User: The target is a DUF3805 domain-containing protein from an Acidobacteriota bacterium.

Target sequence: MPVLTDPMGWFTVEVPDGWNRHTEDCVTTLRSPRGIGLLYLSAARHSRGRQDSFGGADFLSRFLRSLGLEVEESEIALTPGLGCRIYTYARRTESAHWTFWSVTDDETALLMSYACSLAELGRESEEVEGIVRSARLYHSAPLH

Starting minibinder: MRKLTPEERKALEERLRYIYKLADRAVASGDNMAEILALIQKAFGVVQELLGEGDYVFSRRRR

Predicted complex (target, then binder):
């Protein structure tokens, strides 16, 4: 299983063979060769000098509010990941289905989002969820 | 790391919401993935300003 490694070494995800990947600035974008939907990833850490852990629900909630979505923390699902916590919120617009994740530990939040047309809903959900569940977050280890 | 004024924050939020509205329509049509990619890149430029205003640093490709 191909592994995508963050250029700064903050995270990895396992990406199915044949998926296209493109990284520009702070965003990595993934799309299957079938061209169904778009998955994007961007990782954040607290600014230097901060010691607050990421509350994944708080980070995801803040992002969603910036999009104009009034989401209560109780509407965000929590599941365990690989040494991290996975927060999930999904919504359907008139046009598309969007799922947002924040994969978090004490240092890093990996924001992920998937979107596809309503007609394509479910066609690659297992692959996308597999990528999300494969996420690993690394503490400042690459700078030994 | 400059704090945003309330007016600057509101303007950035409106811009982000507009970009996401365009992305939503582009996803629904399925016609132009290059456009969707460009819109998502622009959106994250705005996200960095909104969420990064002294609170967060985003991982990015080294230049």
């Amino acid at each position: 299983m191909p592994v995508l490694t963050d250029p700064m070494g903050w995270f990895t995800v396992e990406v199915p063979d044949g998926w296209n990947r493109h990284t520009e600035d702070c965003v990595t974008t993934l799309r299957s060769p079938r061209g169904i939907g778009l998955l994007y990833l961007s990782a954040a850490r607290h600014s230097r000098g901060r010691q607050d852990s990421f509350g994944g629900a708080d980070f995801l909630s803040r992002f969603l509010r910036s999009l104009g979505l009034e989401v209560e923390e109780s509407e965000i699902a929590l599941t365990p990941g690989l040494g991290c916590r996975i927060y999930t919120y999904a919504r359907r617009t008139e046009s598309a289905h969007w799922t947002f994740w924040s994969v978090t530990d004490d240092e890093t939040a990996l924001l992920m989002s998937y979107a596809c047309s309503l007609a394509e809903l479910g066609r690659e959900s297992e692959e996308v969820e597999g990528i999300v569940r494969s996420a690993r977050l690394y503490h400042s280890a690459p700078l030994h | 790391m400059r704090k945003l004024t309330p007016e600057e924050r509101k303007a950035l939020e409106e811009r982000l919401r507009y970009i996401y509205k365009l992305a939503d329509r582009a996803v629904a049509s399925g016609d132009n993935m290059a456009e969707i990619l460009a819109l998502i890149q622009k959106a994250f430029g705005v996200v960095q300003e909104l969420l990064g205003e002294g609170d967060y640093v985003f991982s990015r490709r080294r230049r």

All structures and binding effects here are predicted by computation, not measured in a laboratory.

What does F44Y + L51I do to the binder?

Advisor: Phe44, on the binder's second helix, lies against target Cys26, Val27, Tyr40, Ser42 and Leu111, while Leu51 meets target Phe59, Arg62 and Phe63. Predicted binding is weaker. Ile51 keeps those partners, but Tyr44 trades Cys26 for a hydrogen bond to target Ser113, and binder Tyr20 loses its bond to target Tyr40. The added hydroxyl may disturb the pocket, though either change could be responsible.

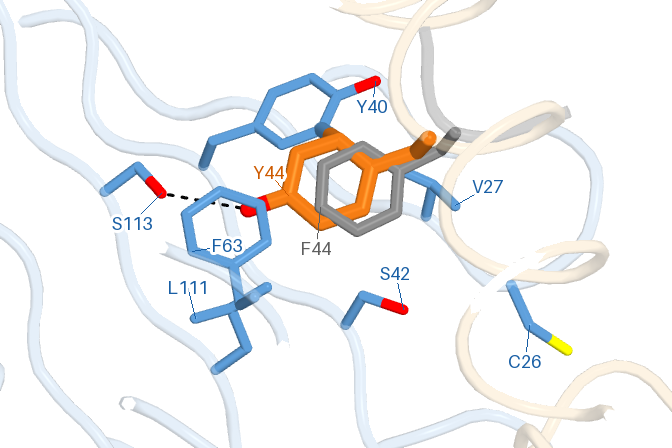
F44Y near target Tyr40, Ser42 and Ser113, with the old side chain gray, the new one orange and target residues blue. Throughout, dashed lines are the polar contacts of just the one model drawn; some don't hold up in repeat predictions, and the text doesn't count them.

User: What about E13Q + V27E?

Advisor: On the binder's first helix, Glu13 grazes target Ser66, and Val27 rests on target Ala96, Ala115 and Cys116. Predicted affinity falls sharply, and no reliable bound structure emerges. Burying a carboxylate in that small nonpolar patch is a plausible cause, but the changes are not separated.

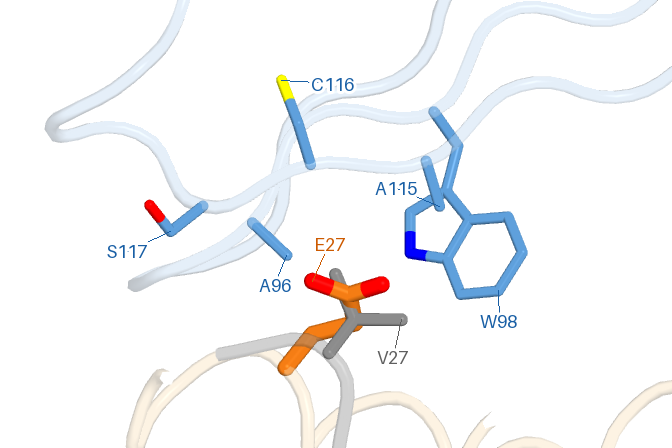
V27E beside target Ala96, Ala115 and Cys116.

User: And V27A alone?

Advisor: This shortens the valine facing the same patch. Computed binding goes down steeply, leaving the binder's placement uncertain. Valine's two methyl groups probably fill space that alanine cannot.

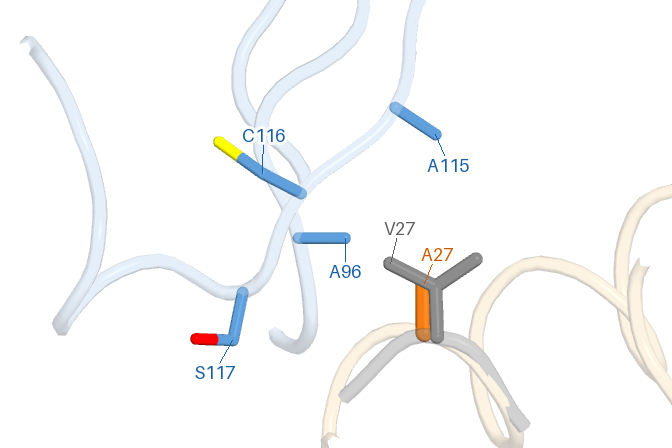
V27A with target Ala96, Ala115, Cys116 and Ser117.

User: How does D55L fare?

Advisor: Binder Asp55, in a loop, hydrogen-bonds through its backbone to target Ser47. The variant is a poorer predicted binder. Leu55 keeps those bonds, but binder Arg60 loses its salt bridge to target Asp25, and binder Arg61 its bond to target Thr23. The change may shift how the tail lies.

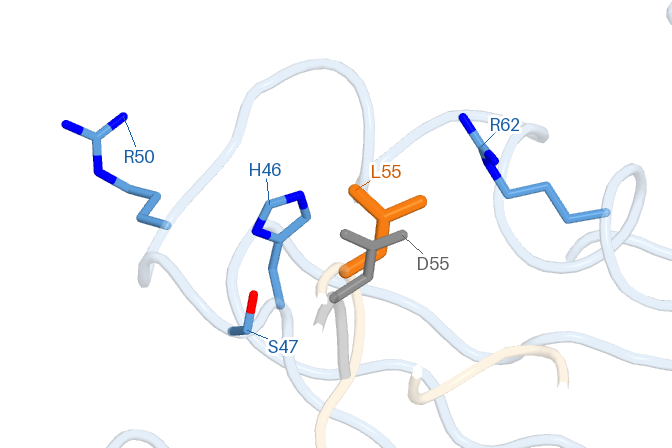
D55L near target His46, Ser47 and Arg62.

User: What happens with A23P + F44T?

Advisor: Binder Ala23 touches target Trp98, and Phe44 fills the pocket by target Tyr40. Predicted binding is much weaker, with no dependable model of the complex. Proline tends to break helices, and threonine covers far less surface than phenylalanine, so either could contribute.

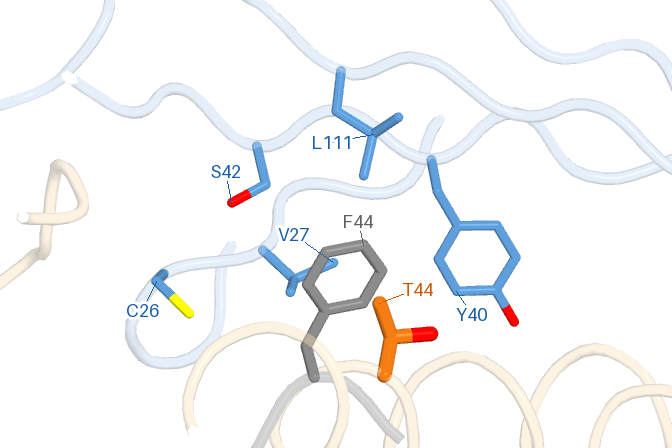
F44T among target Val27, Tyr40 and Leu111.

User: And E13T + D55Y?

Advisor: Binder Glu13 only brushes target Ser66, while Asp55 holds target Ser47 by backbone bonds. Predicted affinity falls a long way. The binder cannot be placed with confidence, so contacts offer no explanation.

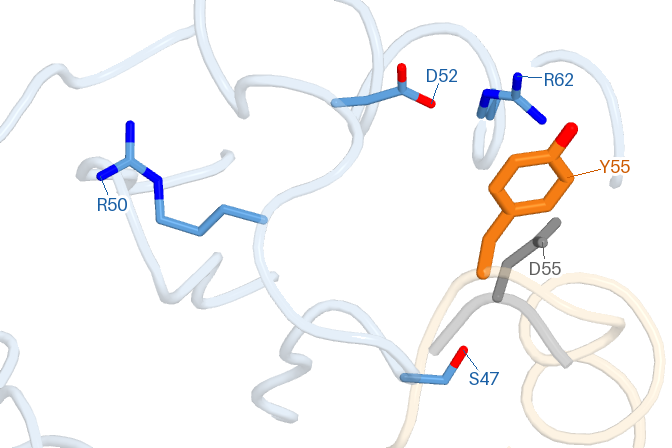
D55Y near target Ser47, Arg50, Asp52 and Arg62.

User: What does R61Y do?

Advisor: In the binder's tail, Arg61 touches target Thr23, hydrogen-bonds to its backbone, and pairs backbone to backbone with target Asp25. Computed binding is about the same, and the starting design remains the running best. Tyr61 keeps the Asp25 pairing and exchanges Thr23 for target Pro7, apparently an even trade.

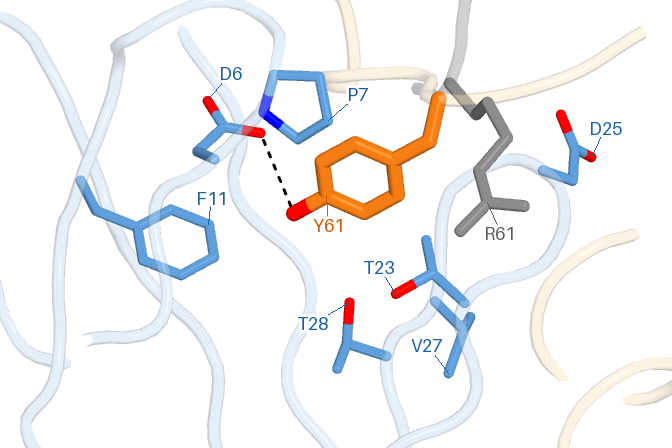
R61Y beside target Pro7, Thr23 and Asp25.

User: How about V27A + D55E?

Advisor: Binder Val27 covers the patch around target Ala115, and Asp55 bonds to target Ser47. Predicted binding is weaker. Ala27 hardly reaches the patch, Glu55 forms a salt bridge with target Arg62, and binder Arg17 loses its bonds to the backbone of target Arg65 and Ser66. The drop is smaller than with V27A alone, though the salt bridge need not be why.

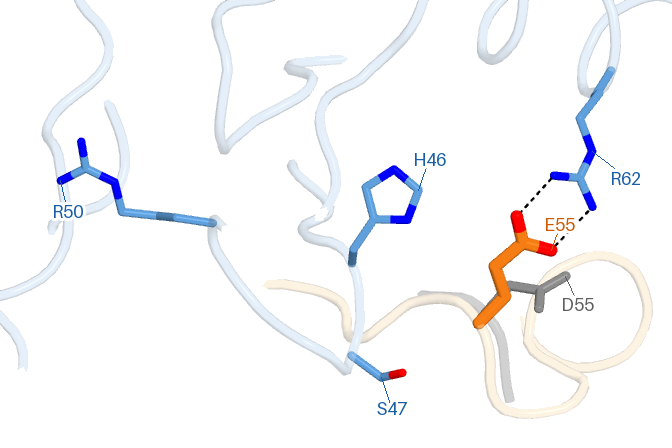
D55E near target Ser47 and Arg62.

User: What is the effect of V57K?

Advisor: Val57, on the binder's strand, pairs with the backbone of target Arg45 and rests on target Ser47. Predicted affinity falls. Lys57 keeps the backbone pairing but leaves Ser47 to lie against target Trp10 and Arg45. Placing a positive charge beside that arginine may be unfavorable, and lysine is generally less suited to a strand than valine.

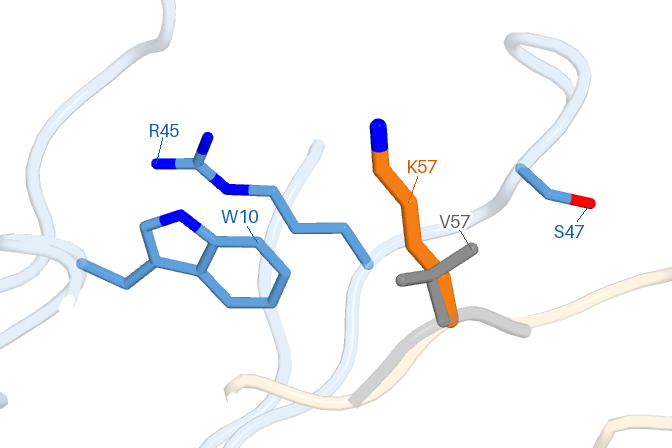
V57K near target Trp10, Arg45 and Ser47.

User: What does D55E do by itself?

Advisor: It lengthens the binder's acidic residue whose backbone meets target Ser47. Computed binding goes down. The Ser47 bonds persist and no salt bridge to target Arg62 appears, so the contacts leave the loss unexplained.

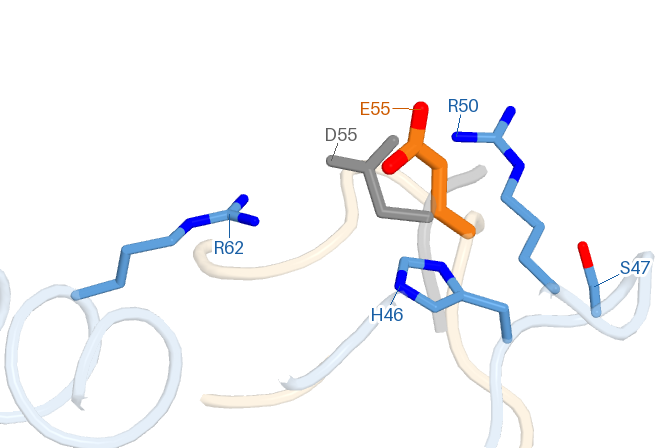
D55E with target His46, Ser47, Arg50 and Arg62.

User: And R9Q + L16F?

Advisor: Binder Arg9 has no lasting contact with the target, while Leu16 leans on target Ser66 and Leu67. This is a poorer predicted binder. Gln9 stays uninvolved and Phe16 additionally reaches target Phe63, yet the distant bond from binder Arg61 to target Thr23 disappears. The cause is unclear, but extra contact does not guarantee a gain.

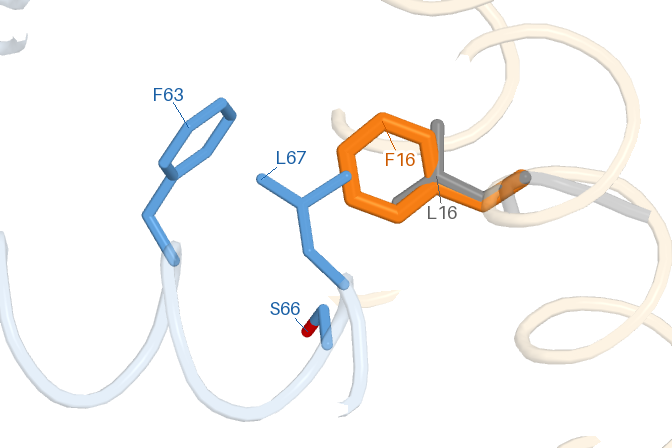
L16F against target Phe63, Ser66 and Leu67.

User: What comes of F44I?

Advisor: Binder Phe44 spans the target pocket from Cys26 to Leu111. Predicted affinity falls. Ile44 retains target Val27, Tyr40 and Ser42 but misses Cys26 and Leu111. Despite some new contacts elsewhere, the smaller, branched side chain seems a poor substitute for the flat ring.

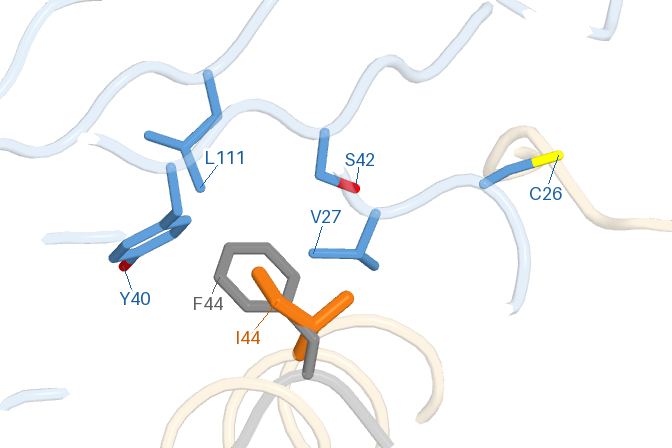
F44I among target Cys26, Tyr40, Ser42 and Leu111.

User: How does S59R turn out?

Advisor: Binder Ser59 hydrogen-bonds to target Asp6, nestles against Met8 and Trp10, and pairs with the backbone of Ala43. With arginine, predicted binding is weaker. Both bonds vanish, the new positive charge sits near target Arg45, and binder Arg60 loses its salt bridge. The site appears to suit a small polar residue.

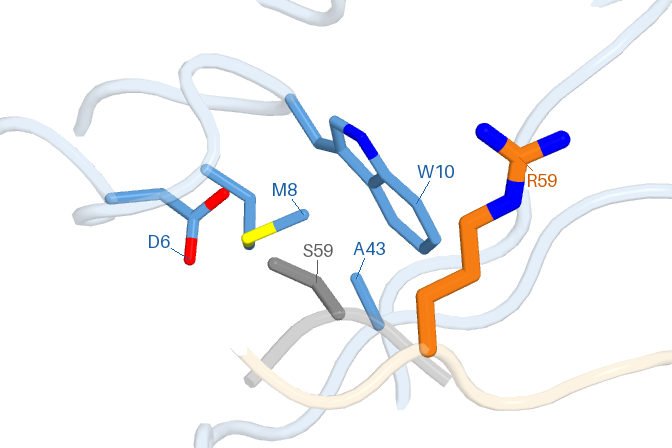
S59R near target Asp6, Met8, Trp10 and Ala43.

User: What about R9K + Y20R?

Advisor: Binder Arg9 has no regular partner, whereas Tyr20 hydrogen-bonds to target Tyr40 and lies against Leu67 and Trp98. Computed binding goes down sharply. Arg20 engages only target Leu67, and binder Arg17 loses its bonds to the target backbone. Losing the tyrosine is the likelier cause, although it is not tested alone.

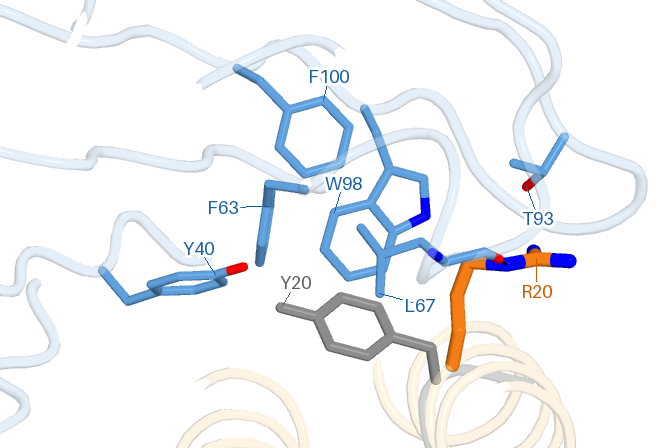
Y20R among target Tyr40, Leu67 and Trp98.

User: And V27I + F58N?

Advisor: Binder Val27 occupies the patch by target Ala115, and Phe58, on the binder's strand, covers target Ala44. The result is a far poorer predicted binder with no trustworthy bound arrangement. Isoleucine might crowd the patch, or asparagine might remove needed nonpolar cover.

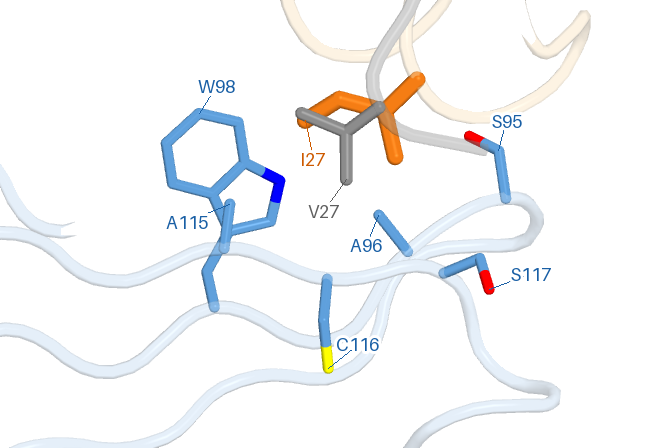
V27I beside target Ala96, Trp98, Ala115 and Cys116.

User: What does L37I do?

Advisor: Leu37, on the binder's second helix, touches target Thr29. Predicted affinity rises, and this variant becomes the running best. Ile37 keeps Thr29 and adds target Leu38, suggesting that branching closer to the backbone fits this part of the target's sheet more snugly.

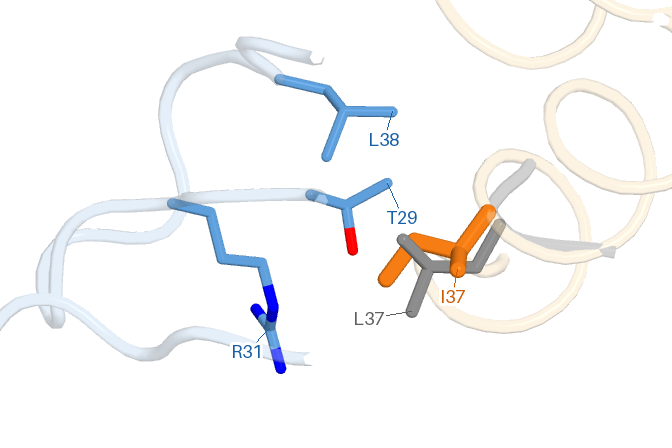
L37I near target Thr29, Arg31 and Leu38.

User: On that background, what about R17N + Y56L?

Advisor: Binder Arg17 bonds to the backbone of target Arg65 and Ser66 and lies along Leu67 and Gly68. Binder Tyr56 contacts target His46, Ser47, Phe54, Phe59 and Arg62. Predicted binding is far weaker. Asn17 merely skims Leu67, and Leu56 gives up Arg62 and the backbone bond to Ser47. Both replacements may be too short, and their shares of the loss cannot be separated.

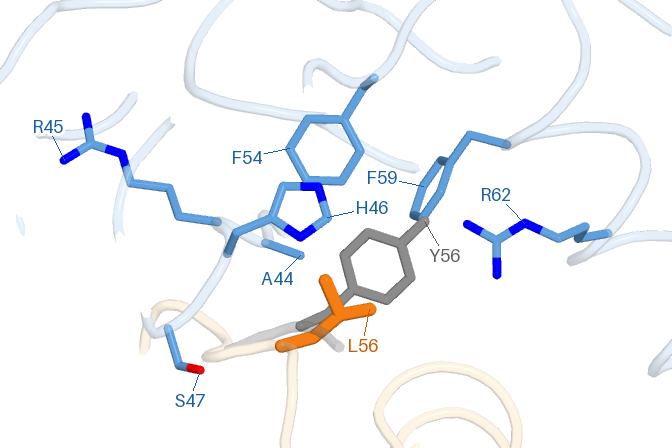
Y56L among target His46, Phe54, Phe59 and Arg62.

User: How does A28G + R61V fare?

Advisor: Binder Ala28 touches target Ser95, and Arg61 engages target Thr23 and Asp25. Computed binding goes up, so both changes join L37I in the running best. Gly28 makes only faint contact, while Val61 meets both target Pro7 and Thr23 and keeps the Asp25 backbone pairing. Binder Asp24 also settles against target Trp98. A compact nonpolar tail residue or a closer-seated first helix could explain the gain, but neither change is isolated.

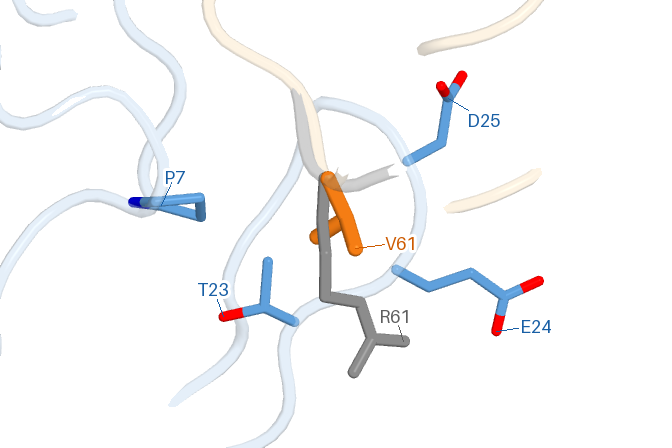
R61V beside target Pro7, Thr23 and Asp25.

User: And V47A + V57E?

Advisor: Binder Val47 touches target Phe63, while Val57 pairs with the backbone of target Arg45 and rests on Ser47. Predicted affinity falls steeply. Ala47 still reaches Phe63, but Glu57 loses Ser47, and the first helix loses contacts with target Tyr40 and Trp98. As with V57K, a charged residue may serve the strand poorly, though the smaller Ala47 could also matter.

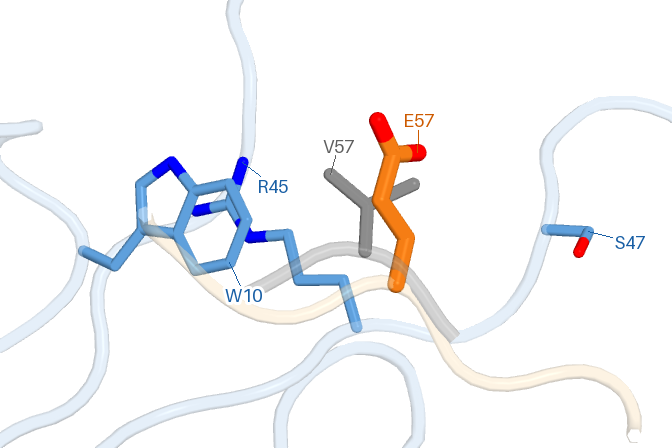
V57E near target Trp10, Arg45 and Ser47.

User: Which design is best overall, and what does this target want?

Advisor: The best carries A28G + L37I + R61V, and its predicted binding is much stronger than that of the starting design.

Final sequence: MRKLTPEERKALEERLRYIYKLADRAVGSGDNMAEIIALIQKAFGVVQELLGEGDYVFSRVRR

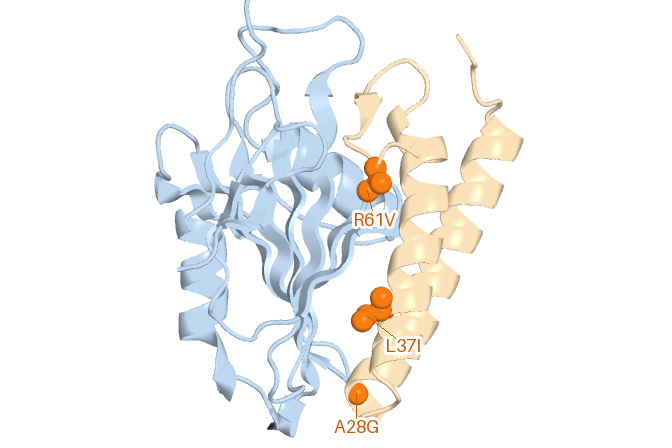
The final complex, with the target pale blue, the binder pale orange and side chains that differ from the start as orange spheres.

The predictions favor two helices with closely fitted side chains, followed by a strand and tail that pair with the target's backbone. On the binder's helices, they favor Tyr20 between target Tyr40 and Trp98, valine at 27 on the patch by target Ala115, isoleucine at 37 against target Thr29 and Leu38, and phenylalanine in the pocket at 44. Further along, they favor aspartate at 55, valine at 57 and a small, polar serine at 59. Arg17, Tyr56 and Phe58 also look worth keeping, although their evidence, like Tyr20's, comes from paired changes. Binder position 61 is more tolerant, keeping its backbone bond with each residue tried, and does best as valine alongside Gly28.

The predictions argue against shrinking binder residues 27 or 44, placing charges at 20, 27, 57 or 59, and, less certainly, putting proline inside the first helix.